# Changing an antibody Fv against an archaeal RNA-binding protein

The target is an RNA-binding protein from unclassified Candidatus Bathyarchaeota: MAGEKPTVWIGKSGAAASTMNEIKRQLKAQGRVKIRVLRSALHERDMDEIASQVAEETSSSIIEVRGHTFILHKPKEPKKGL

We start from this Fv, its heavy and light chains each numbered sequentially: VH: EVQLVQSGAEVKKPGASVKVSCKASGYDITTHPIYWVRQAPGQGLEWIGEILPLTGKANFNEKFKSRATLTVDTSTSTAYLELSSLRSEDTAVYYCARRYGDGYWGQGTLVTVSS VL: DIQMTQSPSSLSASVGDRVTITCKASQNIDTLVAWFQQKPGKAPKGLIRSASTLESGVPSRFSGSGSGTDFTLTISSLQPEDFATYYCQQYGRKPLTFGQGTKVEIK

Every structure and outcome here comes from computation, and none from experiment.

Design 1. We begin with heavy H32Y in CDR-H1, where the histidine rests against target S61. With this change introduced, predicted affinity holds steady. The tyrosine reaches target S60 as well, while heavy L54 loses touch with target I62. The larger ring seems to bring no net benefit, so the starting design remains the running best.

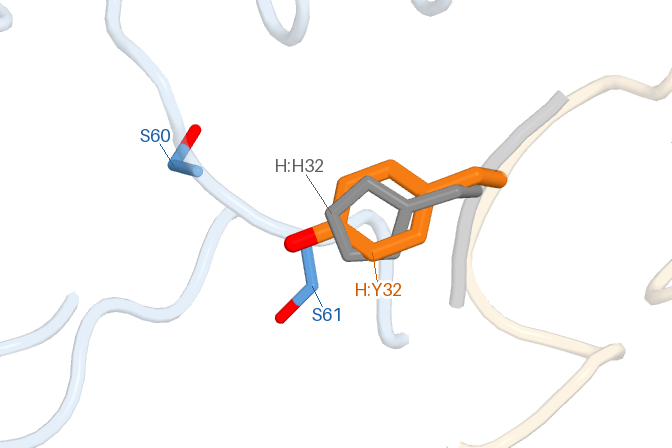
Heavy H32Y beside target S60 and S61, with the old side chain gray, the new one orange and target residues blue. Here and below, any dashes link polar atoms that lie close in one sampled model; the text follows the consensus of the predictions, so the two can differ.

Design 2. Next we pair heavy Y27E in CDR-H1 with light S56G in CDR-L2. Neither original residue has a steady contact with the target. The variant comes out level in predicted affinity. The replacements make no lasting contact either, which probably explains the result, and we keep neither.

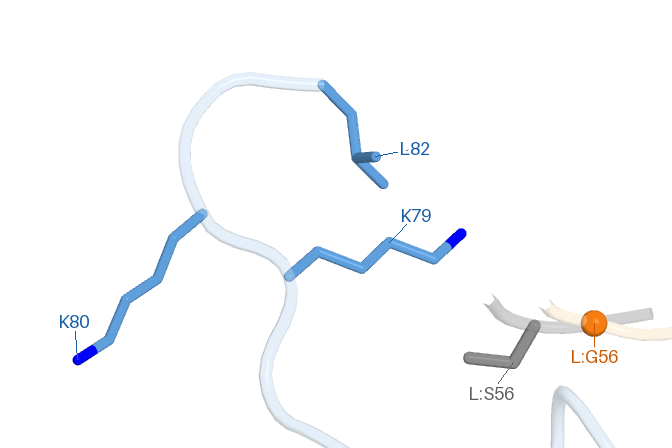
Light S56G, shown with target K79, K80 and L82.

Design 3. Heavy Y104T replaces a CDR-H3 tyrosine that has no regular partner on the target. If this change were made, binding would probably be unaffected. Threonine finds no partner either, suggesting that the interface does not depend on this ring. The running best stands.

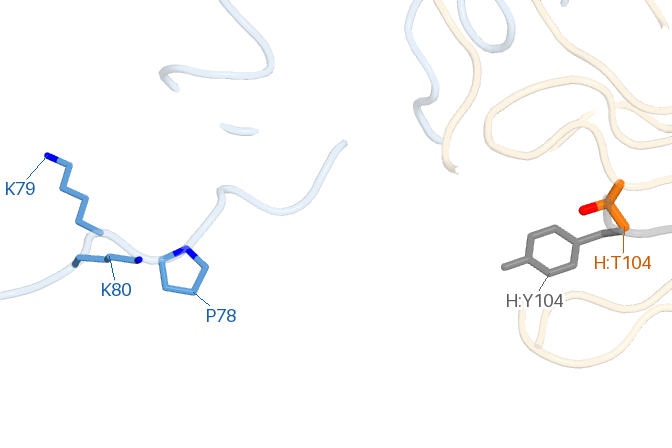
Heavy Y104T, shown with target P78, K79 and K80.

Design 4. Heavy Y27F removes just the hydroxyl from that unengaged CDR-H1 tyrosine. Placed in the running best, it seems inconsequential for predicted binding. Tyrosine, glutamate and phenylalanine all lack a steady target contact here, and we stay with tyrosine.

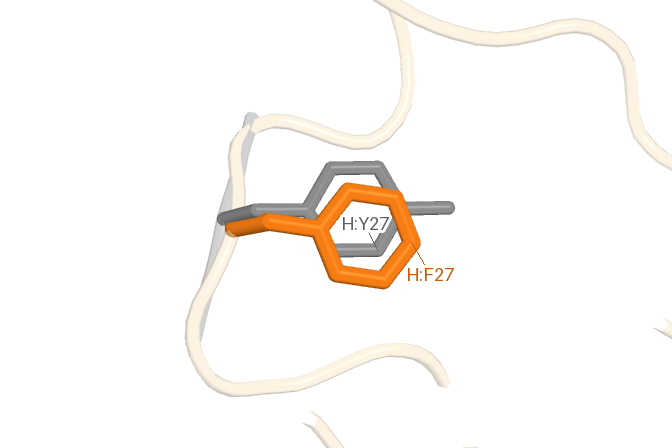
Heavy Y27F, with the old binder laid onto the new pose and no target residue near enough to draw.

Design 5. Two prolines enter CDR-H2, as heavy L54P and N59P. The leucine lies along target strand residues I62, I63 and E64, and the asparagine grazes target D46. With both introduced, computed affinity stays about the same. Heavy P54 only brushes target I62, and heavy P59 has no stable contact. New contacts elsewhere, including a salt bridge from heavy K57 to target D48, may offset the lost packing. Neither proline is kept.

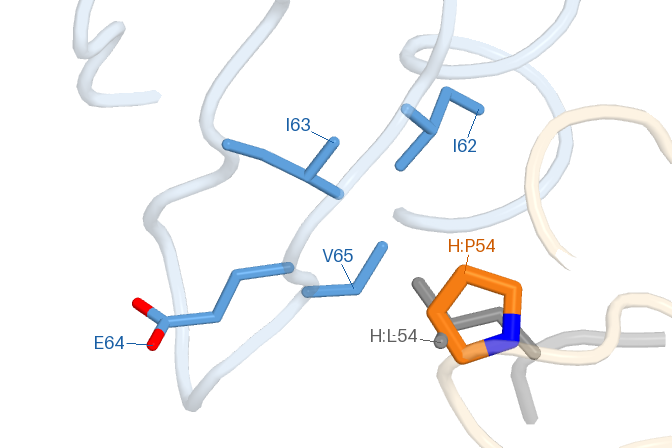
Heavy L54P beside target I62, I63, E64 and V65.

Design 6. Heavy L54R replaces the same leucine, while light K94R replaces a CDR-L3 lysine lying against target E49. For this variant, the prediction is parity. Heavy R54 touches only target I63, while light R94 forms a salt bridge with target D46 and sits against D48 and E49. Meanwhile heavy T55 lets go of target D48 and V65. Gains and losses may cancel, and we carry neither change forward.

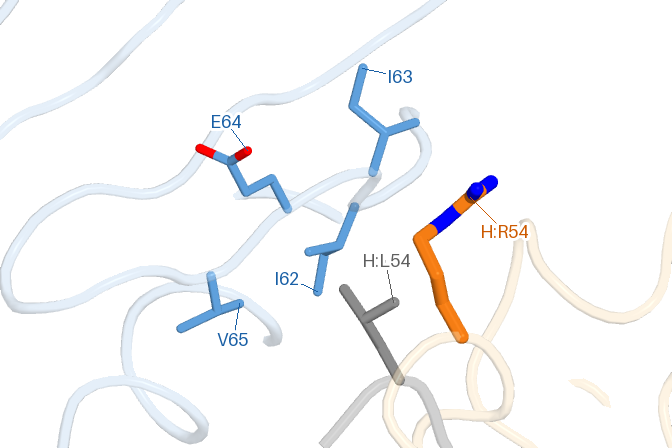
Heavy L54R beside target I62, I63, E64 and V65.

Design 7. Light S50P, in CDR-L2, replaces a serine that hydrogen-bonds to target E57. If it were made, binding would probably be compromised. The modelled complex is too uncertain for us to read new contacts. Proline lacks the hydroxyl and constrains the backbone, but either explanation is conjecture. Serine stays.

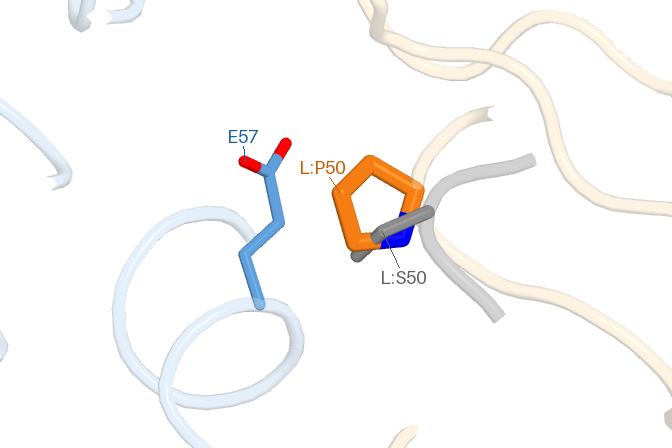
Light S50P, shown with target E57.

Design 8. Heavy P33Y, in CDR-H1, replaces a proline resting on S52 in a target helix. In the running best, it appears favorable to predicted binding. The tyrosine still touches target S52, reaches I62 and hydrogen-bonds to D48. That target aspartate also trades heavy L52 and T55 for heavy K57 and N59 as partners. A long, hydroxyl-tipped ring plausibly helps by spanning helix and strand. This becomes the running best.

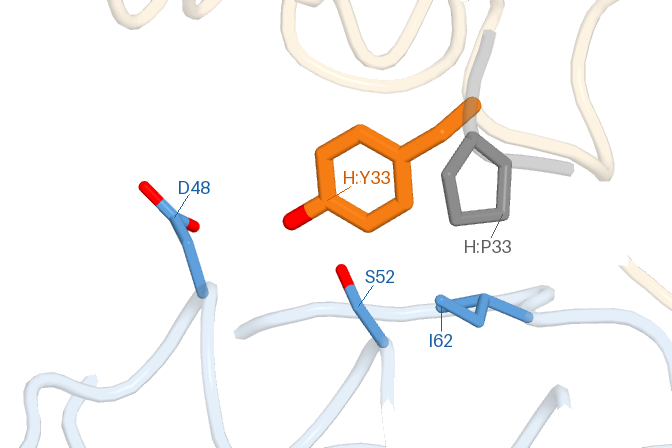
Heavy P33Y among target D48, S52 and I62.

Design 9. We combine heavy Y100G in CDR-H3 with light G92F in CDR-L3. The tyrosine only skims target A55, E56 and S60, and the glycine's backbone hydrogen-bonds to target R45. This variant gives a predicted affinity gain. Heavy G100 bonds through its backbone to target E56, while light F92 keeps the bond to target R45 and leans on E44 and R45. Less bulk in one loop or more packing in the other could be responsible. We cannot separate them, and both go forward.

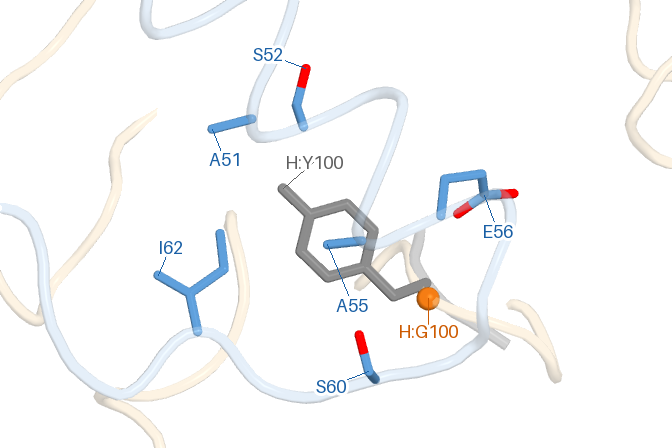
Heavy Y100G, shown with target A51, S52, A55, E56, S60 and I62.

Design 10. Light L32F changes a CDR-L1 leucine that contacts target Q53. With phenylalanine introduced, predicted affinity rises. The ring lies against target M20 and E57, and heavy E50 and R99 gain hydrogen bonds to target S52, although light F92 loses its hold on target R45. Aromatic rings pack well against methionine, which may account for the gain. We keep it.

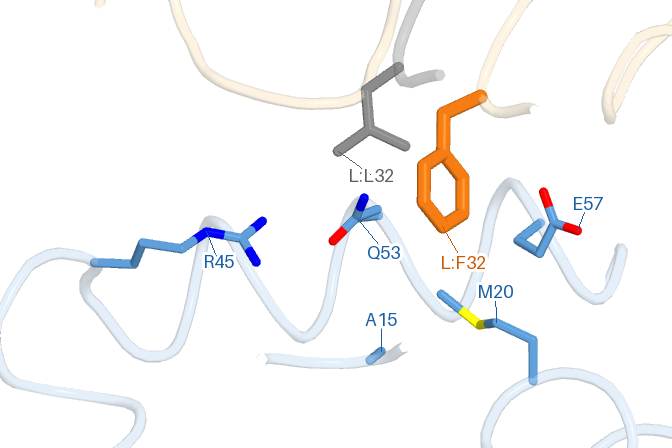
Light L32F, shown with target A15, M20, R45, Q53 and E57.

Design 11. Heavy Y33H replaces a tyrosine that now touches target D48, A51, S52 and I62, and hydrogen-bonds to both the side chain and backbone of D48. Were this change made, binding would probably be severely compromised. Histidine engages only target S52, and light F32 slips off target M20. The smaller ring appears too short to span the site, so tyrosine stays.

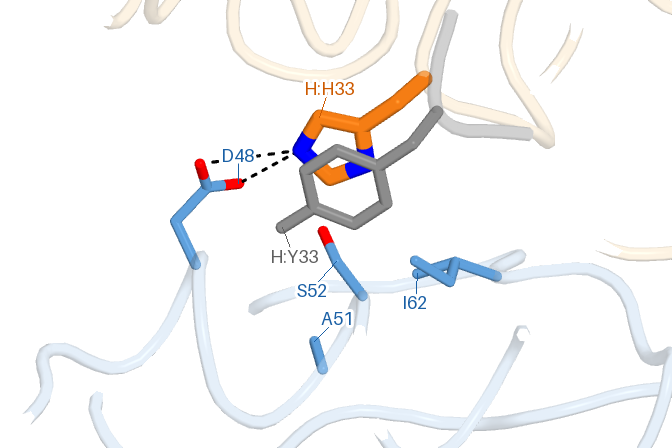
Heavy Y33H, shown with target D48, A51, S52 and I62.

Design 12. Heavy Y33E swaps that same tyrosine, between helix and strand, for an acid. It seems strongly unfavorable to predicted binding. Glutamate makes just a hydrogen bond to target S52, and heavy E50 and R99 lose their bonds to that side chain. Repulsion from target D48 may contribute, but proline and histidine also trail tyrosine, pointing to lost reach and packing. We retain the running best.

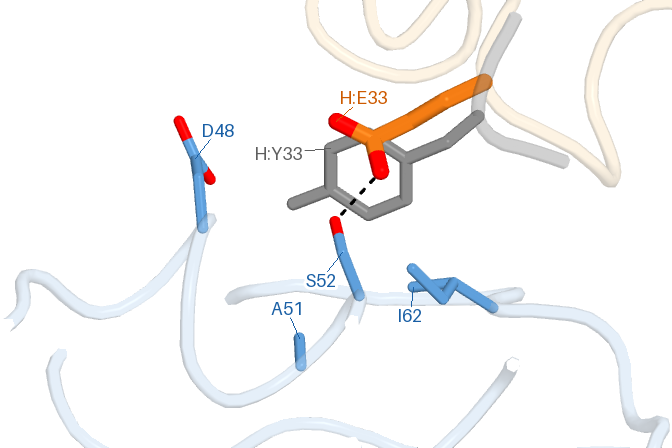
Heavy Y33E, shown with target D48, A51, S52 and I62.

Design 13. Light K94Y replaces a lysine that now forms a salt bridge with target D46 and holds E49 through packing and a backbone hydrogen bond. With tyrosine introduced, modelled affinity rises. It preserves the target E49 contacts, lies against D48 and hydrogen-bonds to the backbone of both, while heavy K57 picks up target D46. A closer fit against the helix is the likely reason, and this is our new running best.

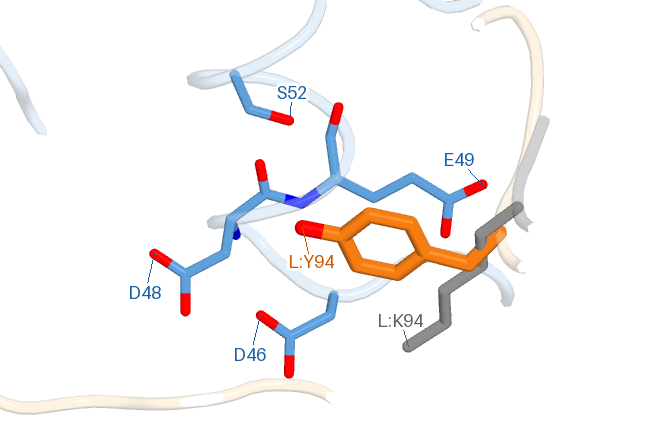
Light K94Y, shown with target D46, D48, E49 and S52.

Design 14. Next door, light R93S removes an arginine that forms salt bridges with target E44 and E49 but presses against the positively charged R45. The variant shows parity in predicted affinity. Serine makes only glancing contact with target R45 and E49, so lost attraction may be balanced by relief from repulsion. Arginine remains.

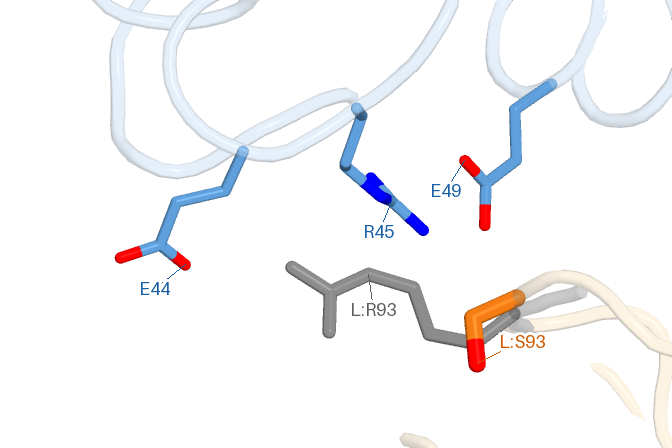
Light R93S, shown with target E44, R45 and E49.

Design 15. Heavy G100L puts a side chain on the glycine whose backbone bonds to target E56 and S59. If we made it, binding would probably weaken. Leucine keeps the bond to target E56 and packs there, but the S59 bond disappears. Bulk may hinder the backbone's approach, which also fits the earlier removal of tyrosine. We keep glycine.

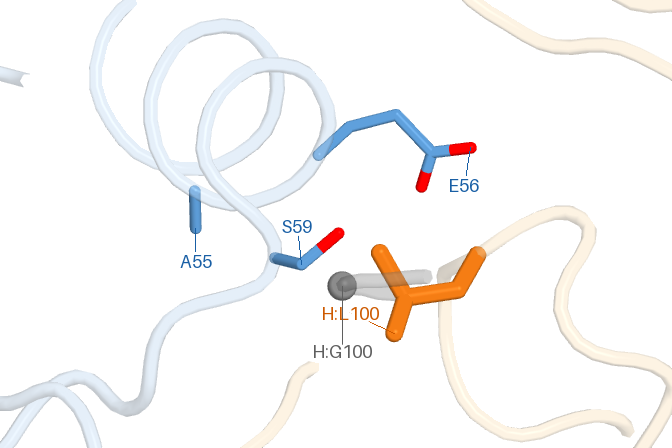
Heavy G100L with target A55, E56 and S59, the old binder laid onto the new pose.

Design 16. Light Y94R replaces the tyrosine lying along target D48 and E49. In the running best, it appears unfavorable to predicted binding. Arginine gains salt bridges to target D46 and D48 and a hydrogen bond to S52, but gives up the tyrosine's side-chain bonds to the target backbone. Heavy K57 also loses its bridge to target D48. Since lysine trails tyrosine too, fit probably matters more here than charge, and tyrosine stays.

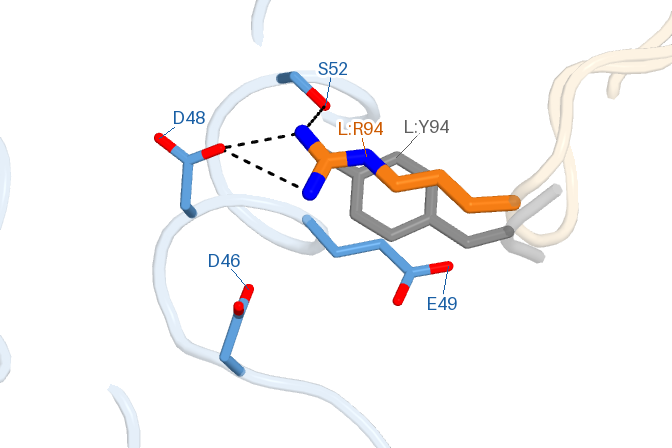
Light Y94R, shown with target D46, D48, E49 and S52.

The overall best is design 13, carrying heavy P33Y and Y100G with light L32F, G92F and K94Y. It is predicted to bind far better than the start, and its interface is modelled with confidence.

Its sequence is: VH: EVQLVQSGAEVKKPGASVKVSCKASGYDITTHYIYWVRQAPGQGLEWIGEILPLTGKANFNEKFKSRATLTVDTSTSTAYLELSSLRSEDTAVYYCARRGGDGYWGQGTLVTVSS VL: DIQMTQSPSSLSASVGDRVTITCKASQNIDTFVAWFQQKPGKAPKGLIRSASTLESGVPSRFSGSGSGTDFTLTISSLQPEDFATYYCQQYFRYPLTFGQGTKVEIK

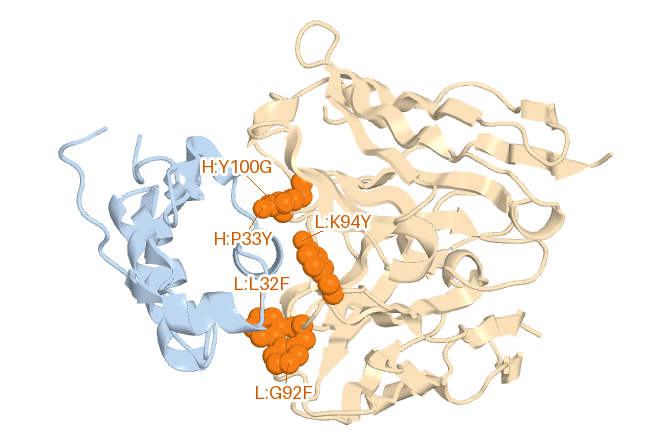
The final complex, with the target pale blue, the binder pale orange and side chains that differ from the start as orange spheres.

So what does this target want? Its site is rich in acidic residues, yet the predictions favor well-placed aromatic rings. Above all, they favor tyrosine at heavy 33, reaching from target D48 to I62. They also favor phenylalanine at light 32, against target M20, and tyrosine at light 94, along the helix backbone. Glycine at heavy 100 is preferred to leucine, while phenylalanine at light 92 is supported only together with that glycine.

Around these, the modelled interface retains salt bridges from heavy K57 to target D46 and D48 and from heavy R99 to target E56, along with light Y91 against target Q53, E56 and E57, though none of these is varied. The predictions argue against histidine or glutamate at heavy 33, proline in place of the hydrogen-bonding serine at light 50, and trading the light 94 ring for a positive charge. The changes tried at positions without a steady target contact offer no predicted gain.